The binder, an antibody Fv, covered a surface of the response regulator SirA from Eubacteriales made up of an exposed helix and the strands and loops beside it. This patch mixed acidic and amide side chains with a tyrosine and an arginine.

Target sequence: MYNSVIVINSETLGRGDDGVGSSLLGVFLRKILASPVRPDAIIFYNSGVKLLTNGSLFLDILNALEQYGVELIACGTCVYKVCGQHSLLVGRISNMDEIGQILLYARKTLTL

Starting Fv: VH: QITLKESGPTLVKPTQTLTLTCTFSGFSLSTRSVAVSWIRQPPGKALEWLASIGRYDQKRYNPSLKSRLTVTKDTSKNQVVLTMTNMDPVDTATYYCARTYKGAFDYWGQGTLVTVSS VL: DIQMTQSPSSLSTSVGDRVTITCRASQDILKVLAWYQQKPGKAPKLLIYDATKLQSGVASRFSGSGSGTDFTFTISSLQPEDVATYFCQQSLRLSPTFGQGTKLEIK

Structure prediction before any mutation:
Amino acid sequence: MYNSVIVINSETLGRGDDGVGSSLLGVFLRKILASPVRPDAIIFYNSGVKLLTNGSLFLDILNALEQYGVELIACGTCVYKVCGQHSLLVGRISNMDEIGQILLYARKTLTL
Amino acid sequence: QITLKESGPTLVKPTQTLTLTCTFSGFSLSTRSVAVSWIRQPPGKALEWLASIGRYDQKRYNPSLKSRLTVTKDTSKNQVVLTMTNMDPVDTATYYCARTYKGAFDYWGQGTLVTVSS
Amino acid sequence: DIQMTQSPSSLSTSVGDRVTITCRASQDILKVLAWYQQKPGKAPKLLIYDATKLQSGVASRFSGSGSGTDFTFTISSLQPEDVATYFCQQSLRLSPTFGQGTKLEIK
Repeated sequence: MYNSVIVINSETLGRGDDGVGSSLLGVFLRKILASPVRPDAIIFYNSGVKLLTNGSLFLDILNALEQYGVELIACGTCVYKVCGQHSLLVGRISNMDEIGQILLYARKTLTL
Repeated sequence: QITLKESGPTLVKPTQTLTLTCTFSGFSLSTRSVAVSWIRQPPGKALEWLASIGRYDQKRYNPSLKSRLTVTKDTSKNQVVLTMTNMDPVDTATYYCARTYKGAFDYWGQGTLVTVSS
Repeated sequence: DIQMTQSPSSLSTSVGDRVTITCRASQDILKVLAWYQQKPGKAPKLLIYDATKLQSGVASRFSGSGSGTDFTFTISSLQPEDVATYFCQQSLRLSPTFGQGTKLEIK
């Protein structure tokens, strides 16, 4: 059972300026790591899956979050179609059946 | 009670492949935030992380050694296996497996000394 | 590639003394740092995680502090059984790295 879940569906926090959005996402992820209260999972789909692959600015912070018990879950179709690959550097690949169940039954879901 | 134990050969010739098995009990890789890692320590030198494997088979490798390393798990036996190819005398070290939890290695096996020489 | 630099490399002091060991990271590692004790011929033992949190079953004379790049490990009153080598370790980066160690001896 998931209590708190965060959804990241792009490489930025919010729509608009990509530079500002990327910076805000980095600040937010560092705040999560520093917090005594963390989500049970972060779900990635669409272009957000790029954050878990080579070239991402956030691999270190996401790796630390995973080690601290935050599940990092990526849509497999998105990883294949958006990134052209079947694997991740951090986190795990799943499907919309599992992701849908998590989103429907989590007590709290935040989409960034 | 959480325990880990390394097993495998203690003497390997240069160019051979080393295979080490970590057998653990008292925890499961199905637990969130838990992984098993391999770390080595050459005599008198610092510890060096080699590889980790998590509950969904997510694997990480030391980039300087990645071409030589494979880590796998056997879910039916509570085992993690490290394979390291093309061994060289500089790879002589004590090899440990350890549980990874919250960014740290909280339980360690006793270690096994692997000597690489002719 | 975060380099972890410990100081001093060795230390000799008396039972009952306060011991301080430092660890400096080459880059900001937030609080993602652990301290280990290793006795000769034995595996390391985790003492401190998250820079400041005491591992279960570890004596309260051990403590840690710091964040960012500068971290300190302290033994409030040295006991004979504390003779060992002490290591710091970071895991913010994808490749965990360890300090070279500080050898602690009793005069």

All structures and changes in binding described here were computed, and none was measured. Numbering runs sequentially along each chain and follows no antibody scheme. Binder residues are marked heavy or light, and unmarked residues belong to the target. Each variant was made from, and compared with, the best design up to that point, called the reference.

Light L94N, in CDR-L3, lowered computed binding. The leucine had rested against N63 on the target helix, whereas the asparagine hardly reached it. Backbone hydrogen bonds from light R93 to N63 and from heavy K102 to Q67 also disappeared. The leucine, which may help seat the loop against the helix, was retained.

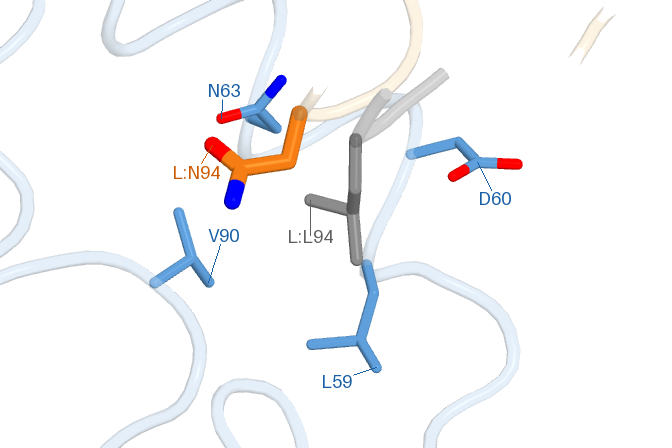
Light L94N is shown with the old side chain in gray, the new one in orange, and target L59, D60, N63 and V90 in blue. Only one of the repeated predictions is pictured each time, with dashes for its possible hydrogen bonds; the discussion ignores those that don't recur across predictions.

Heavy Q58N, in CDR-H2, left computed binding essentially unchanged. Both amides hydrogen-bonded to E66, so a side chain one carbon shorter apparently served equally well. The reference kept its glutamine.

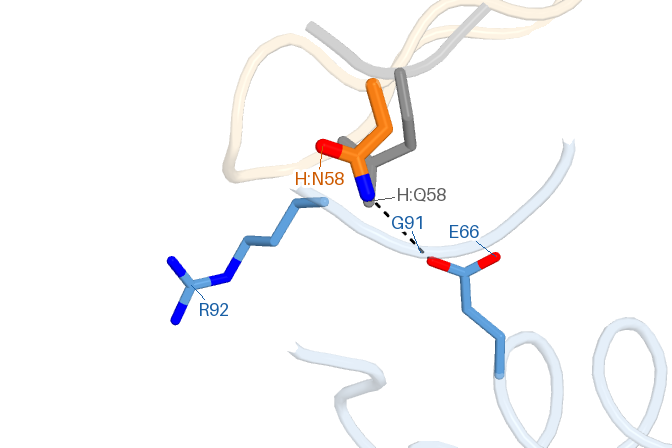
Heavy Q58N is shown with target E66, G91 and R92.

Heavy G54R/G103A had a large positive predicted effect. In CDR-H2, heavy G54 had made no lasting contact, but the arginine lay against E66 and hydrogen-bonded to its backbone and to Q67. In CDR-H3, heavy G103 had only grazed Q67 and Y68, while the alanine packed against both and formed a main-chain hydrogen bond with Q67 in place of the one from heavy K102. Among other shifts, heavy R60 gained a bond to the L89 backbone and heavy R55 lost its salt bridge to E71. The added side chains probably filled space along the helix, although their contributions could not be separated. This variant became the reference.

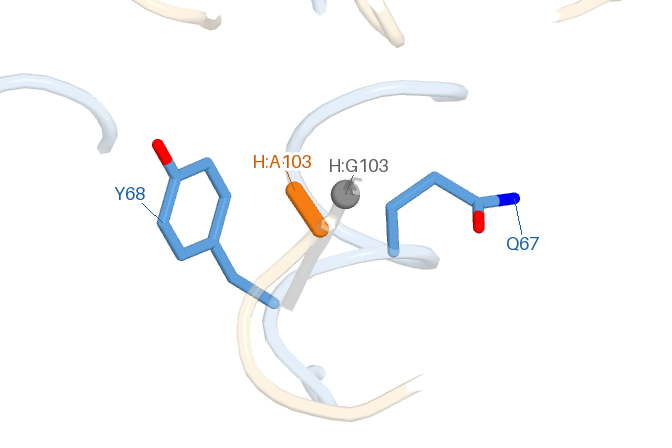
Heavy G103A is shown with target Q67 and Y68.

With light R93G, in CDR-L3, computed binding went up. The arginine's packing and salt bridge with D60 were lost, but the backbone hydrogen bond to N63 survived. Light Q27 now hydrogen-bonded to D60, and heavy R60 to N63. Removing a long side chain may have let the surrounding residues settle more favorably, outweighing an ion pair. The glycine was carried forward.

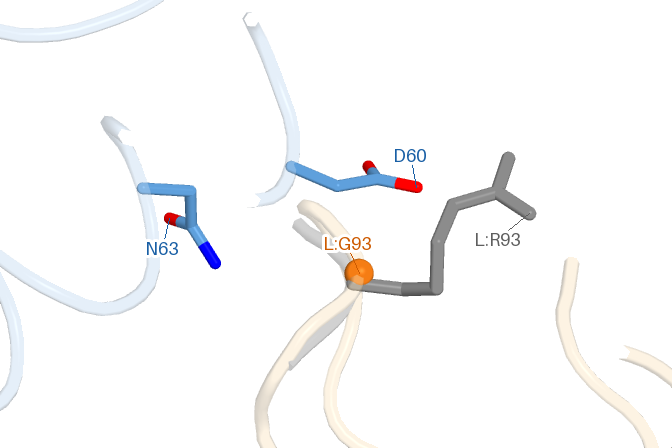
Light R93G is shown with target D60 and N63.

The predicted effect of light V32W, in CDR-L1, was negative. The tryptophan kept the valine's contact with Y68 and also reached target L33. However, heavy R54 and heavy A103 lost their hydrogen bonds to Q67, even as light S91 regained one. The bulky ring may have made its extra contact at the expense of the heavy chain's fit, and the valine stayed.

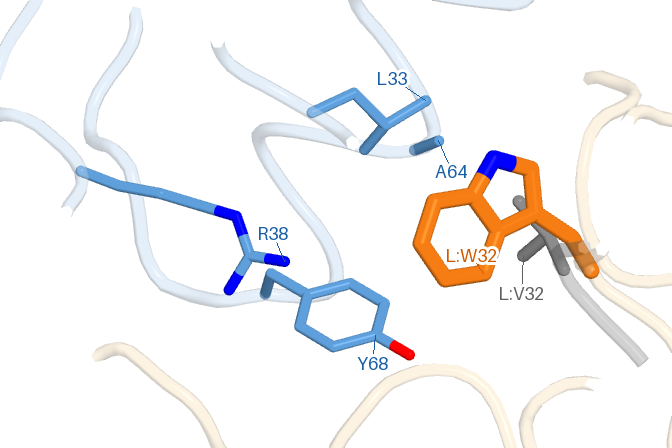
Light V32W is shown with target L33, R38, A64 and Y68.

Heavy A103I made no appreciable difference to computed binding. Like alanine, isoleucine sat against Q67 and Y68. Hydrogen bonds to Q67 from its own backbone and from heavy R54 were lost, while light S91 gained one. The site appeared to have room for a branched side chain without rewarding it, and alanine remained.

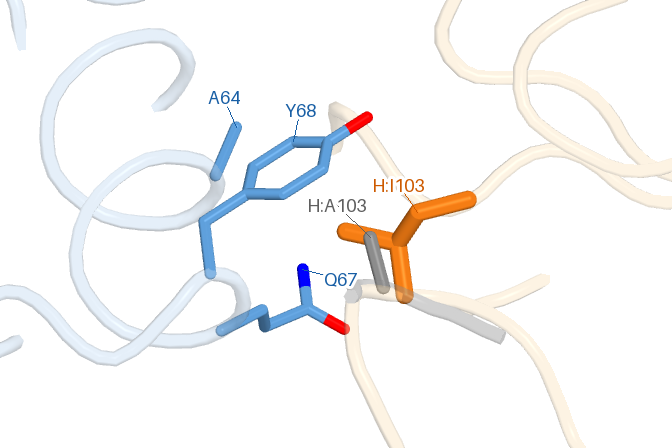
Heavy A103I is shown with target A64, Q67 and Y68.

Heavy S33A/light L33F raised computed binding. In CDR-H1, the serine had brushed G69, and the alanine made similarly faint contact along E66 to G69. Light position 33, in CDR-L1, had no persistent contact with either side chain. Nearby, heavy R32 shifted from Y2 to G69, heavy R54 traded its hydrogen bonds for packing against Q67, and the light S91 backbone bonded to Q67. An indirect effect on loop position was plausible, but the contacts did not clearly explain the gain or assign it to either replacement. Both entered the reference.

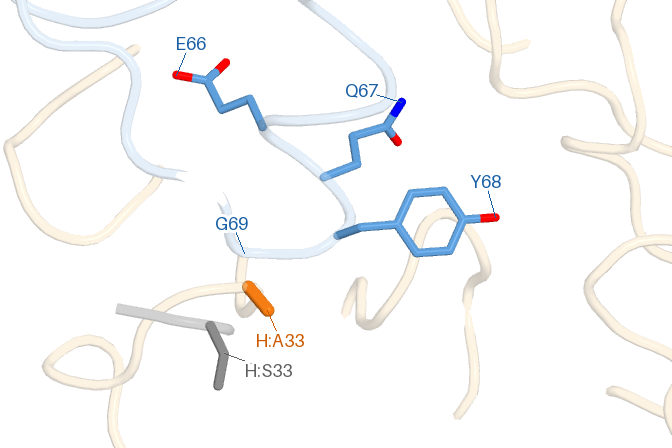
Heavy S33A is shown with target E66, Q67, Y68 and G69.

For light D50F, in CDR-L2, the predicted effect was neutral. The aspartate had both touched and hydrogen-bonded to Y68, and the phenylalanine preserved only the packing. A new bond from the heavy K102 backbone to Y68 may have compensated. The replacement was not adopted.

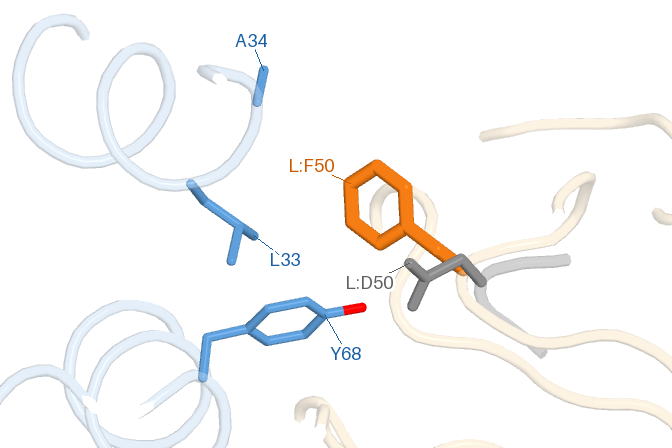
Light D50F is shown with target L33, A34 and Y68.

Heavy Y56H, in CDR-H2, held computed binding level. The histidine lay against R92 as the tyrosine had, and added a hydrogen bond to E71. Heavy R55 also regained its salt bridge to E71. Polar groups must shed water to pair with each other, which may be why these additions brought no net benefit. The tyrosine was kept.

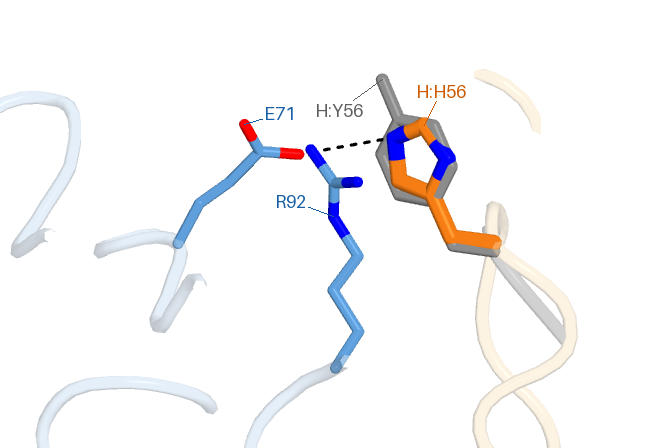
Heavy Y56H is shown with target E71 and R92.

After heavy R32I/Y56F, computed binding was about the same. The isoleucine in CDR-H1 still touched E71 but gave up the arginine's contacts with G69 and D40, including the salt bridge. The phenylalanine maintained the ring contact with R92. Neither that salt bridge nor the tyrosine hydroxyl seemed essential, and the reference stood.

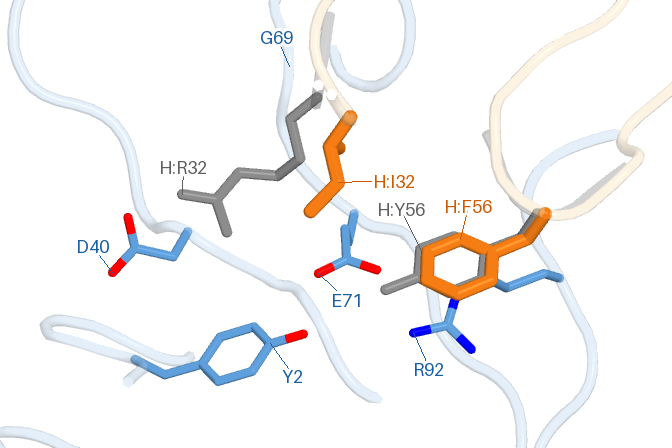
Heavy R32I/Y56F is shown with target Y2, D40, G69, E71 and R92.

Heavy A33H had a negligible predicted effect. Where the alanine had skimmed E66 to G69, the larger histidine skimmed only G69. Heavy R54 and heavy A103 lost their packing against Q67 but gained hydrogen bonds to the target backbone, which suggested a roughly even exchange. The alanine was retained.

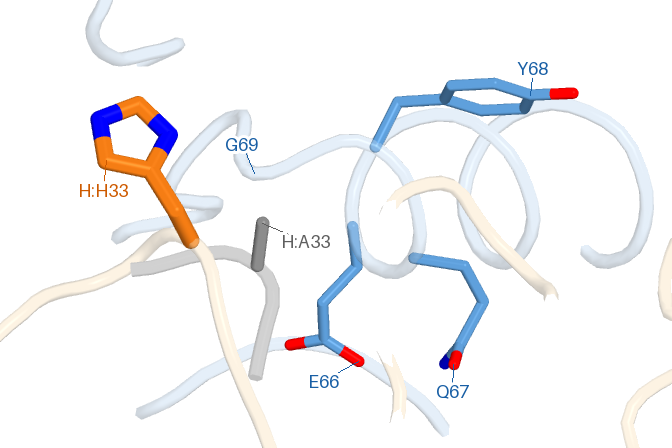
Heavy A33H is shown with target E66, Q67, Y68 and G69.

Heavy R54K/R60H, both in CDR-H2, produced no clear change in computed binding. The lysine formed a salt bridge with E66 instead of packing against E66 and Q67. Heavy R60 had paired with E66, hydrogen-bonded to N63 and the L89 backbone, and touched V90, whereas the histidine made only glancing contacts. The lysine may have offset this loss by taking over as the positive partner of E66. Both arginines stayed in the reference.

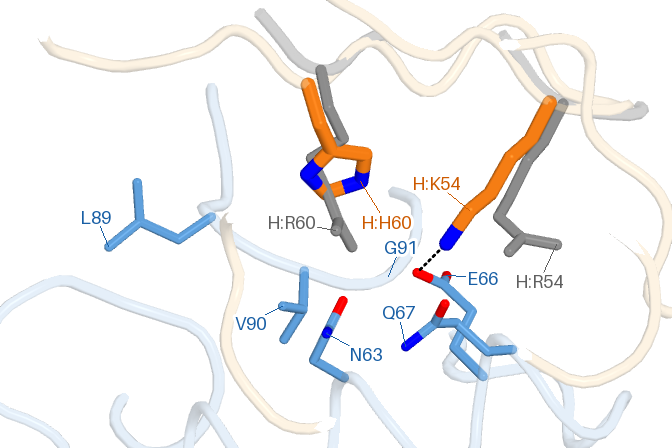
Heavy R54K/R60H is shown with target N63, E66, Q67, L89, V90 and G91.

With heavy K102P/A103G, computed binding went down. The lysine had lain against Y68 and shared a main-chain hydrogen bond with Q67. Proline, which lacks a backbone NH and restricts loop shape, scarcely met either residue. The glycine picked up the bond to Q67 but lost the alanine's packing against Q67 and Y68. Reduced CDR-H3 contact with the helix was a likely cause, though neither replacement was tested alone. The pair was set aside.

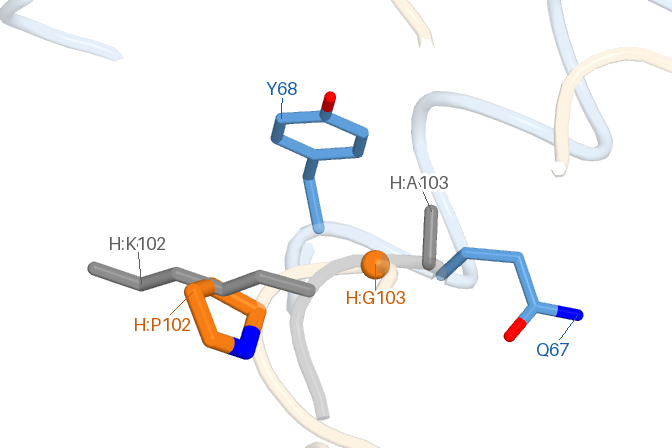
Heavy K102P/A103G is shown with target Q67 and Y68.

The predicted effect of heavy A103Q was close to none. The glutamine lost the alanine's packing against Q67 but kept that against Y68. Together with the isoleucine result, this suggested that side chains of varied size and polarity could supply the tyrosine contact. The reference was unchanged.

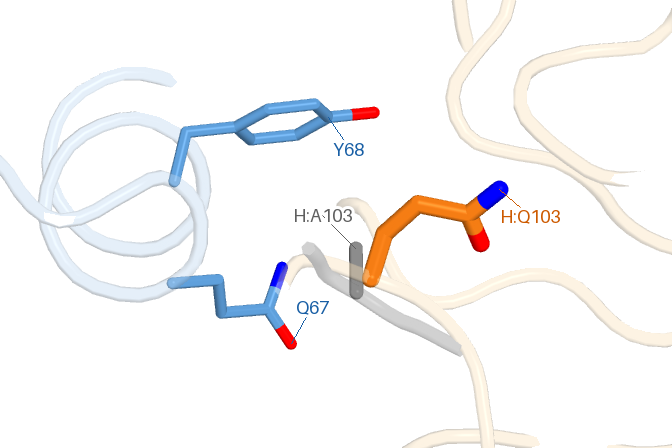
Heavy A103Q is shown with target Q67 and Y68.

Heavy R32A/light G93N left computed binding about where it was. The alanine still met G69 and E71 without reaching D40, again implying that the salt bridge there was dispensable. The asparagine made the same backbone hydrogen bond to N63 as glycine, consistent with a position that works mainly through its main chain. Neither replacement was carried forward.

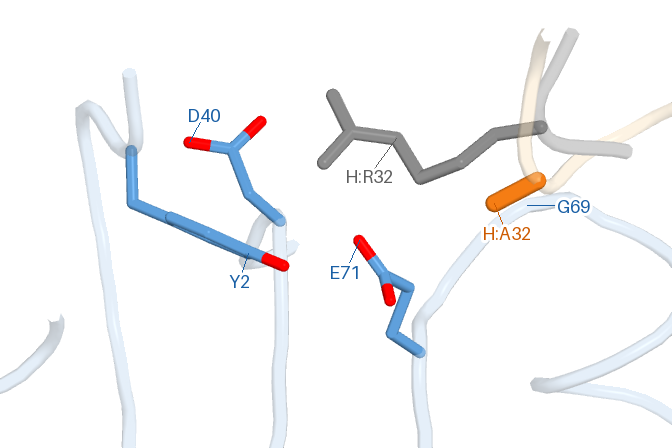
Heavy R32A is shown with target Y2, D40, G69 and E71.

The best design overall combined heavy S33A/G54R/G103A with light L33F/R93G. Its computed binding was far above that of the starting Fv, and its interface was predicted with confidence.

Final Fv: VH: QITLKESGPTLVKPTQTLTLTCTFSGFSLSTRAVAVSWIRQPPGKALEWLASIRRYDQKRYNPSLKSRLTVTKDTSKNQVVLTMTNMDPVDTATYYCARTYKAAFDYWGQGTLVTVSS VL: DIQMTQSPSSLSTSVGDRVTITCRASQDILKVFAWYQQKPGKAPKLLIYDATKLQSGVASRFSGSGSGTDFTFTISSLQPEDVATYFCQQSLGLSPTFGQGTKLEIK

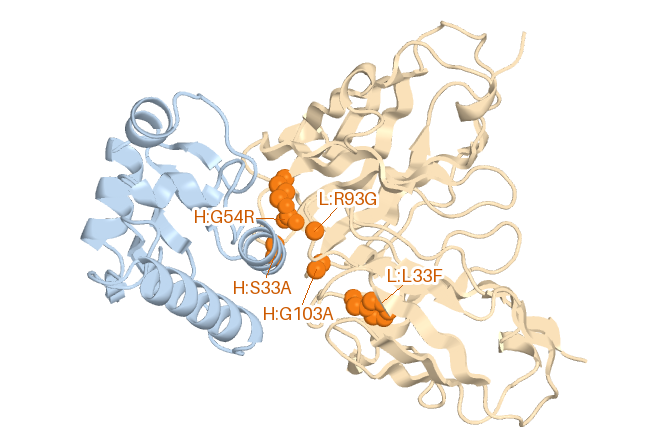
The final complex is shown with the target in pale blue, the binder in pale orange, and side chains that differ from the start as orange spheres.

Taken together, the predictions favored a binder that fitted closely along the target helix from D60 to Y68, with backbone hydrogen bonds to N63 and Q67 and packing around Y68. In the heavy chain, this meant lysine at 102, a side chain at 103 (alanine sufficed, and isoleucine or glutamine did about as well), and long basic residues near E66, supplied by arginines at 54 and 60. In the light chain, they favored leucine at 94 against N63, glycine over arginine at 93, and valine over tryptophan at 32. Heavy A33 and light F33 were favored as a pair despite little direct contact.

Heavy positions 32, 56 and 58 and light position 50 tolerated the alternatives tried, and adding or removing polar contacts with D40 and E71 made little predicted difference. The predictions argued against a bulky ring at light 32, a short polar side chain at light 94, and proline with glycine at heavy 102 and 103.